Scientist: The target is chloroplastic FAD synthetase 1 (RIBF1) from Arabidopsis thaliana: AEGLSPVAGGIVALGKFDALHIGHRELAIQAARIGTPYLLSFVGLAEVLGWKPRAPIVAKCDRKRVLSSWASYCGNIAPVEFEIEFASVRHLNPQQFVEKLSRELRVCGVVAGENYRFGYRASGDASELVRLCKDFGISAYIINSVMDKNQVSVNTEEEDSKSKERGQVSSTRVRHALAAGDVRYVTELLGRPHRVISRTRTQDLTSKRGRISLQTSSLLNLPPGNGVYKACSLIVGDKHPISCKVIVDTSNLYIETEEERFHNSDESQEFQLLGIEFG

The starting nanobody, numbered sequentially along the chain, is: ELQLVESGGGLVQAGGSLTVSCAASGRTFSDYAMGWSRQAPGKERELVAGITSGGSTYYADTVKGRFTISRDNAKNTLYLQMNSLKPEDTAMYYCAAKPSYWYDLSDDFDYWGQGTQVTVSG

This is the structural model for those sequences.
């Protein structure tokens, strides 16, 4: 048999998985309760839409690490990301998309958020997804939005304890929190510290008096806003994280640490990936 | 580049009505899903209403039945009609846009205006 679909027989979470935040994680958790979990992502949107791409929230090379960390929530099966070219589905109406899921991709089920939209000009909604999936023999599960209702105190008054709501977890909130430099809030939204990846020349890893200087143009994903971040970790290869202070400005990122001896990759590599965790 | 400019904010008494609008320029307005988000002092931004390029709408529970989002593609203008205003509706109101393809309306927006202040007294 020609296996044209790596997601055949799986449970596919539907959505835009740019941040891999706790709301996205919940979709994967629910998919894993039903079967083999996949995330279905669209690629190529910027080319189709004619717009400048934005810096991603999660570096592409870092996405597998994040998804692997979800294995403990997903019955020890890390969800696998499956990418579809947006151009190939852009004009499908909702029925045609569900038909593709059933007949071409051969999925057994889907999981989507309650605000999910799909199909040409976003003409399909979550209730239509459920109806169409039933017609095509696919299980469909709609998941309530994950809310950021972090309590600030445990007071006895029930109404008072519920007044500190922040709203729905979203990629927009992650981006705004990053821009504001609120890395603690970003950690809450993501369920992990935010990690920024730099593709760094090996020669630039040499500390001068405990400071590494990087250009923001070398970053593969979105840094927090300009500011000073005192509780950071520097990750070089698979080594133990190094405590550091990070200073972000418009053009540069400075990493200060008390350790002056960094990992020297004598592998003759011109570039290395450097991880910086905030918070 | 799509540019968004809000207007129509102001002071209004509780129970009153106000319409805010958002003028869009720079790209074809009809290609975008649009929304209104608000931010009260000390709080996070909250999407209150959205509208797809095809005209489907979304409303937050806190405003459903009181607010109406609409668009005029010929004028490249987005509107939010706010009725039965409450002091809790006091906030900076931001117009936002994203391309209207396969997105959760309540998730990521690409373009934002500078906001217009709405203050509800009484």

Colleague: Every structure and effect on binding here is computed rather than measured, and reflects how a prediction model judges the interface.

Scientist: What's the binding outcome of K98R/F109Y, in the binder's CDR3 loop?

Colleague: No meaningful shift is predicted. Arginine keeps the positive charge, and tyrosine adds a hydroxyl to the ring. Neither this variant nor the starting design can be placed reliably on the target, so the start remains the parent sequence.

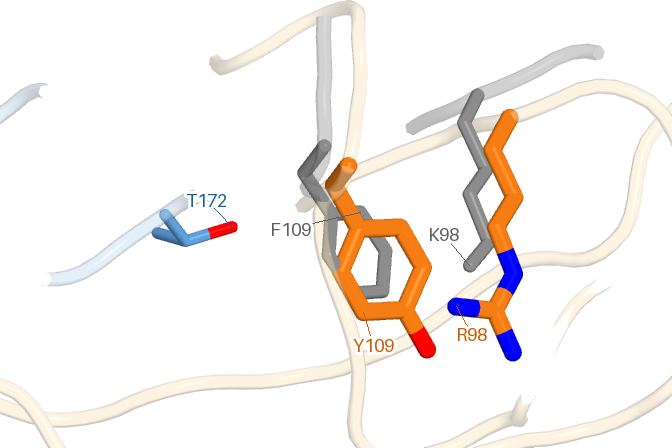
K98R/F109Y with target Thr172, showing old side chains in gray, new ones in orange and the target in blue. These views use one predicted model apiece and draw its polar contacts as dashes; a bond that most other predictions lack is treated as absent in the text.

Scientist: Tell me what L105S/S106Y/F109Y does to affinity.

Colleague: It leaves predicted affinity about unchanged. CDR3 trades a hydrophobic leucine for serine and gains tyrosines, but still finds no dependable position on the target. The parent sequence stays.

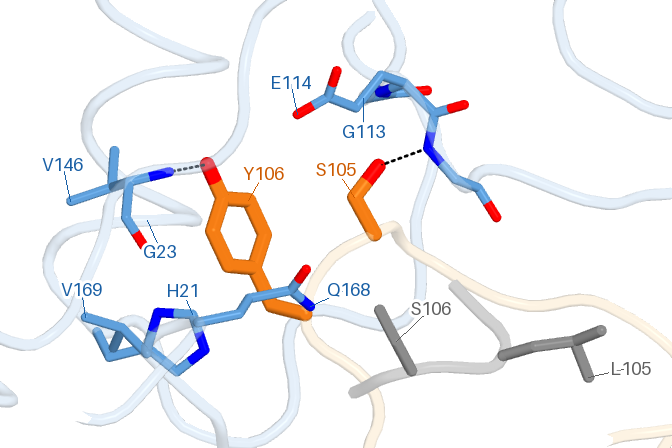
L105S/S106Y, with the old binder overlaid on the new pose, near target His21, Asn115 and Gln168.

Scientist: Is the W102D variant worse at binding than the parent sequence?

Colleague: No, they're predicted to be equally poor, and the mutation is dropped. A large CDR3 aromatic becomes a small acid, but with both placements uncertain, the tie says little about the tryptophan's value.

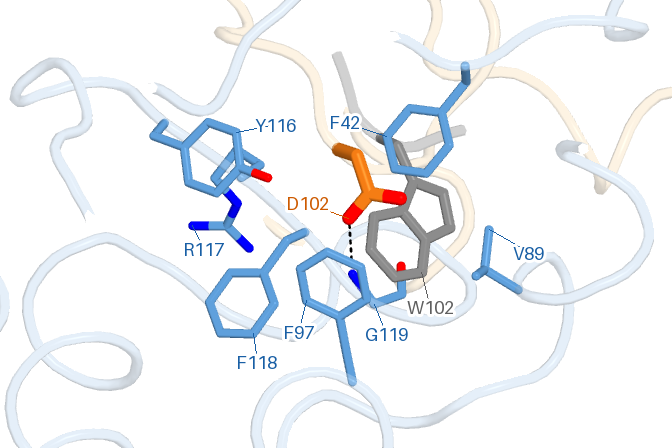
W102D with target Phe42, Val89, Phe97 and Phe118.

Scientist: Could P99L/F109Y weaken the interaction?

Colleague: Unlikely; it's predicted to strengthen it, and this becomes the parent sequence. A credible pose emerges, with binder Leu99 against target Leu49 and Trp51, a natural hydrophobic match. The backbone of binder Tyr109 hydrogen-bonds to target Thr172. The mutations arrive together, so neither gets sole credit.

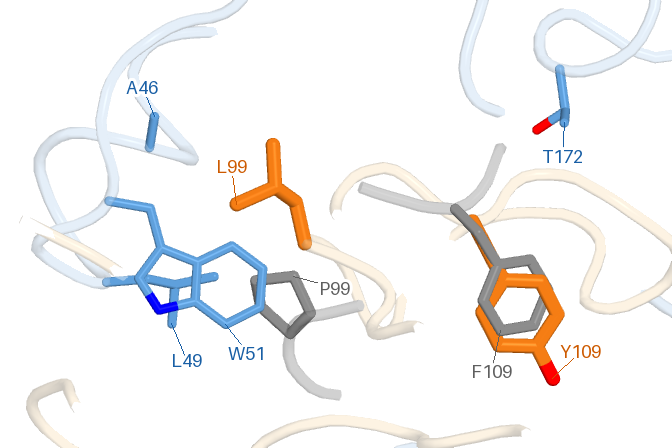
P99L/F109Y with target Leu49, Trp51 and Thr172.

Scientist: Can the L99P/S106Y variant out-bind the parent sequence?

Colleague: No, it ties in the prediction and isn't kept. Binder Pro99 rests on the same target residues as leucine did. Binder Tyr106 stays against target Asn115, but replaces serine's hydrogen bond to target Gln168 with packing. Elsewhere, binder Asp108 gains contact with target Lys16, while binder Asp31 loses its salt bridge to target Arg90. These trades may cancel out.

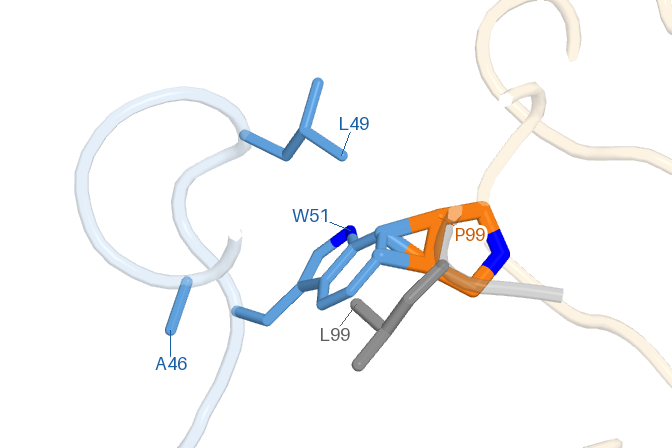
L99P with target Ala46, Leu49 and Trp51.

Scientist: What's the binding outcome of A33Y/L99P?

Colleague: A predicted reduction, so the parent sequence stays. Binder Ala33, in CDR1, has no consistent target contact, and the variant can no longer be placed with confidence. Since proline is tolerated in the previous variant, I suspect the bulky tyrosine disturbs the binder's loops, though that isn't tested alone.

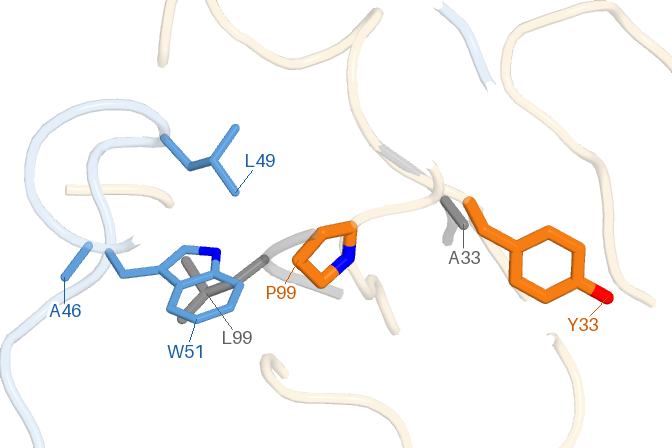
A33Y/L99P with target Ala46, Leu49 and Trp51.

Scientist: Tell me what S53Y/L99P does to affinity.

Colleague: It raises predicted affinity, and both mutations carry forward. In CDR2, binder Tyr53 gives up serine's hydrogen bond to the backbone of target Arg121 but still lies against that residue, perhaps offering it a broader surface. Binder Pro99 keeps the contacts with target Leu49 and Trp51. Binder Ser100 gains a backbone hydrogen bond with target Ala122, and binder Tyr101 reaches target Tyr120, although binder Tyr32 leaves target Trp51.

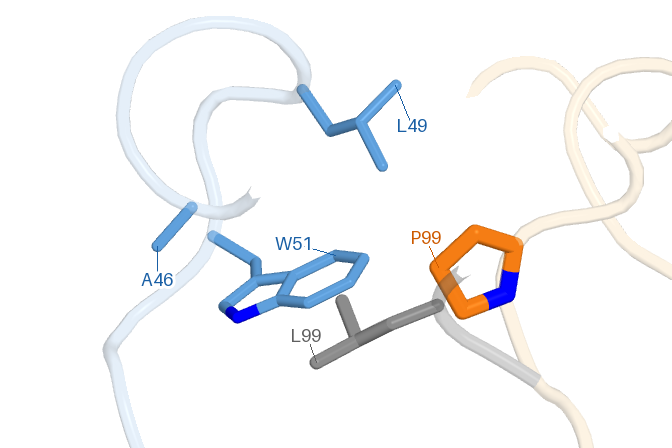
L99P beside target Ala46, Leu49 and Trp51.

Scientist: Is the Y53S/L105Y variant worse at binding than the parent sequence?

Colleague: Yes, slightly worse in the prediction, so it's set aside. Binder Ser53 recovers its hydrogen bond. In CDR3, Leu105 sits against target Arg117, whereas Tyr105 meets target His21 and Gln168 and bonds to the backbone of target Gly23. Binder Asp107 gains a bond to target Thr172 but loses one to target Ser171, along with its packing against Ser170. The larger ring may shift the loop unhelpfully, or losing Tyr53 may be the cost.

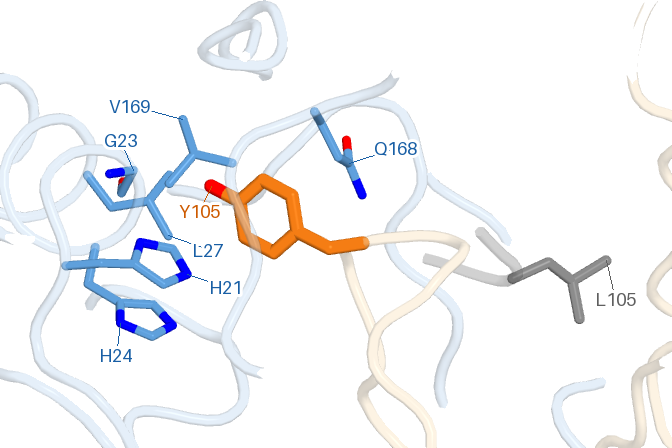
L105Y, with the old binder overlaid on the new pose, near target His21, Gly23 and Gln168.

Scientist: Could S30E/Y53S weaken the interaction?

Colleague: Unlikely; it's expected to stay similar. In the binder's CDR1, Ser30 only grazes target Arg121, while Glu30 forms a salt bridge with it. Binder Ser53 again bonds to that arginine's backbone, but packing between binder Tyr101 and target Tyr120 disappears. The added charge pair brings no net gain in this combination, and the parent sequence stays.

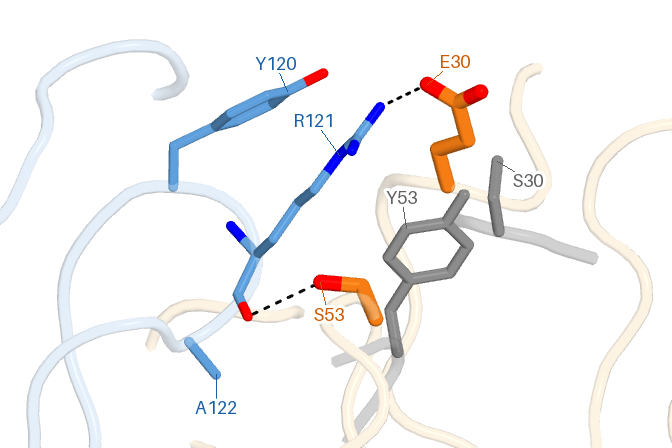
S30E/Y53S with target Tyr120, Arg121 and Ala122.

Scientist: Can the Y53S/Y101F variant out-bind the parent sequence?

Colleague: No, it's a predicted tie, and neither mutation is kept. Without the hydroxyl, the binder's CDR3 ring at 101 still meets target Phe86 and Tyr120, but exchanges target Leu49 and Arg121 for Val89, Arg90 and Gly119. Binder Ser53 now only brushes target Arg121. This partly hydrophobic patch seems to accept either ring.

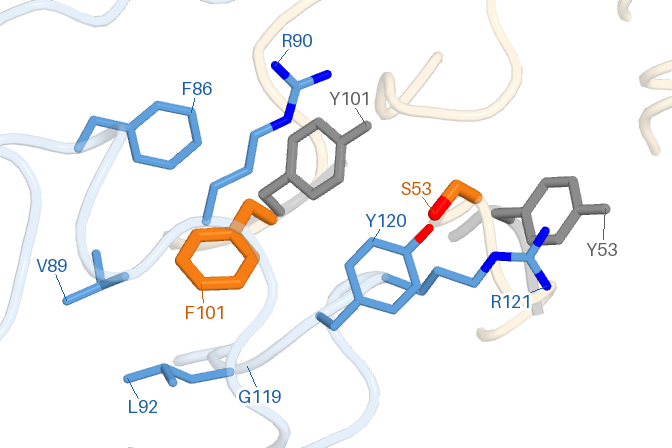
Y53S/Y101F with target Phe86, Val89, Arg90, Tyr120 and Arg121.

Scientist: What's the binding outcome of G50A/Y109F?

Colleague: A predicted improvement, giving a new parent sequence. Binder position 50, in CDR2, has no lasting target contact as glycine or alanine. Binder Phe109 keeps a backbone hydrogen bond to target Arg54 and loses the one to Thr172. Farther away, binder Leu2 gains contacts with target Gly50 and Trp51. Alanine might steady the binder's fold, but the contacts at the mutated positions don't explain the gain.

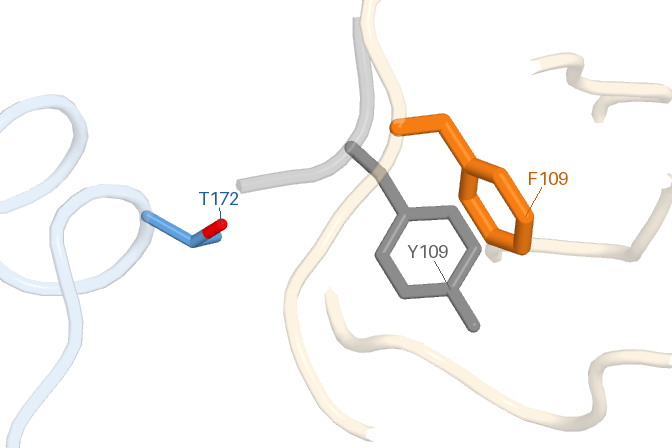
Y109F with target Thr172.

Scientist: Tell me what R27F/K98G does to affinity.

Colleague: It raises computed affinity, and both mutations are kept. In the binder's CDR1, Arg27 bonds to the backbone of target Val48, while Phe27 has no regular partner on the target. Binder position 98 only skims target Trp51 either way. Binder Tyr32 gains a hydrogen bond to that tryptophan as binder Leu2 leaves it. In the binder's framework, Glu44 settles against target Tyr185, though near the like charge of target Asp182. The benefit looks indirect.

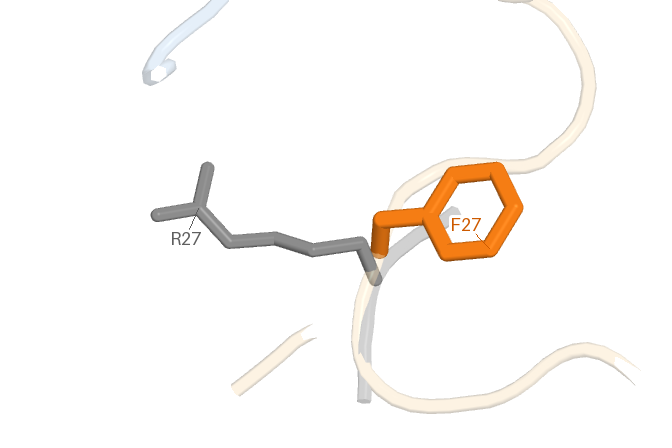
R27F, with the old binder overlaid on the new pose and no target residue near enough to draw.

Scientist: Is the G98K variant worse at binding than the parent sequence?

Colleague: Yes, it's predicted to be far worse, so glycine stays. This isolates binder position 98, yet the lysine makes no sustained target contact. Binder Leu2 returns to target Trp51, while binder Arg45 and Ser56 lose hydrogen bonds to target Arg173 and Arg117, respectively. I infer that glycine's small size or backbone freedom lets CDR3 seat the whole binder better.

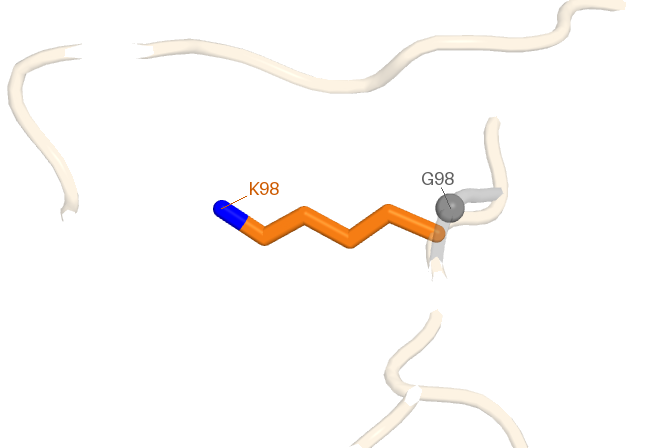
G98K, with no target residue near enough to draw.

Scientist: Could G98K/S100E weaken the interaction?

Colleague: Yes, a large weakening is predicted, and the parent sequence stays. Binder Ser100 pairs backbone to backbone with target Ala122, whereas the variant has no trustworthy pose. Lysine alone is already very costly, so the glutamate's share is unclear.

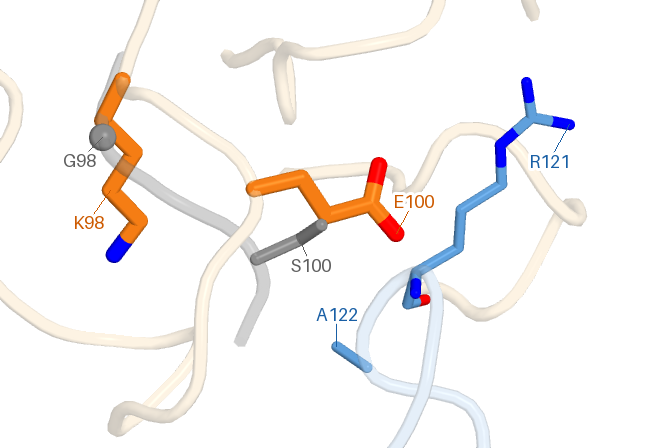
G98K/S100E with target Arg121 and Ala122.

Scientist: Which design comes out best overall?

Colleague: The one carrying R27F/G50A/S53Y/K98G, predicted to bind far better than the start, with moderate confidence in its interface: ELQLVESGGGLVQAGGSLTVSCAASGFTFSDYAMGWSRQAPGKERELVAAITYGGSTYYADTVKGRFTISRDNAKNTLYLQMNSLKPEDTAMYYCAAGPSYWYDLSDDFDYWGQGTQVTVSG

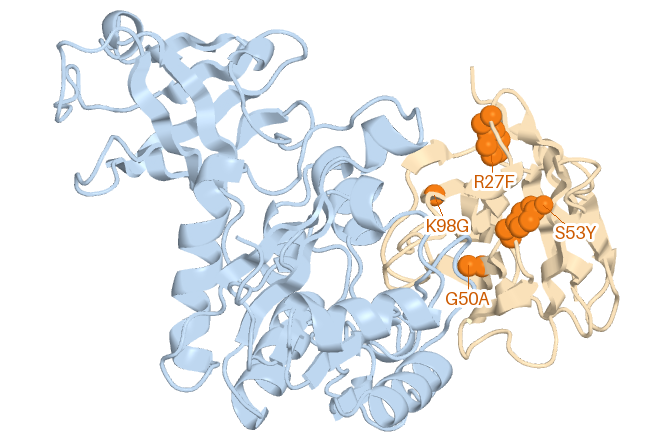
The final complex, with the target pale blue, the binder pale orange and side chains that differ from the start as orange spheres.

Scientist: What does this target want from a binder?

Colleague: The predictions favor a CDR3 with an aromatic stretch followed by an acidic one. Binder Trp102 nestles among target Phe42, Phe86, Val89, Phe97 and Phe118, beside a tyrosine or phenylalanine at binder 101. The backbone of binder residues 102, 103 and 105 pairs with the target's Asn115 to Arg117 loop. Binder Asp107 hydrogen-bonds to target His21, His24 and Ser171, while binder Asp108 and Asp110 form salt bridges with target Lys16 and Arg54. Binder Tyr32, Pro99 and Tyr111 gather around target Trp51. Most of these roles rest on modelled contacts alone.

The clearest preference is for glycine over lysine at binder 98. Binder Phe27, Ala50 and Tyr53 belong to favorable combinations, but none is tested alone. The predictions also suggest caution with tyrosine at binder 33 and, more weakly, 105, and with assuming that an extra hydrogen bond or salt bridge improves the whole interface.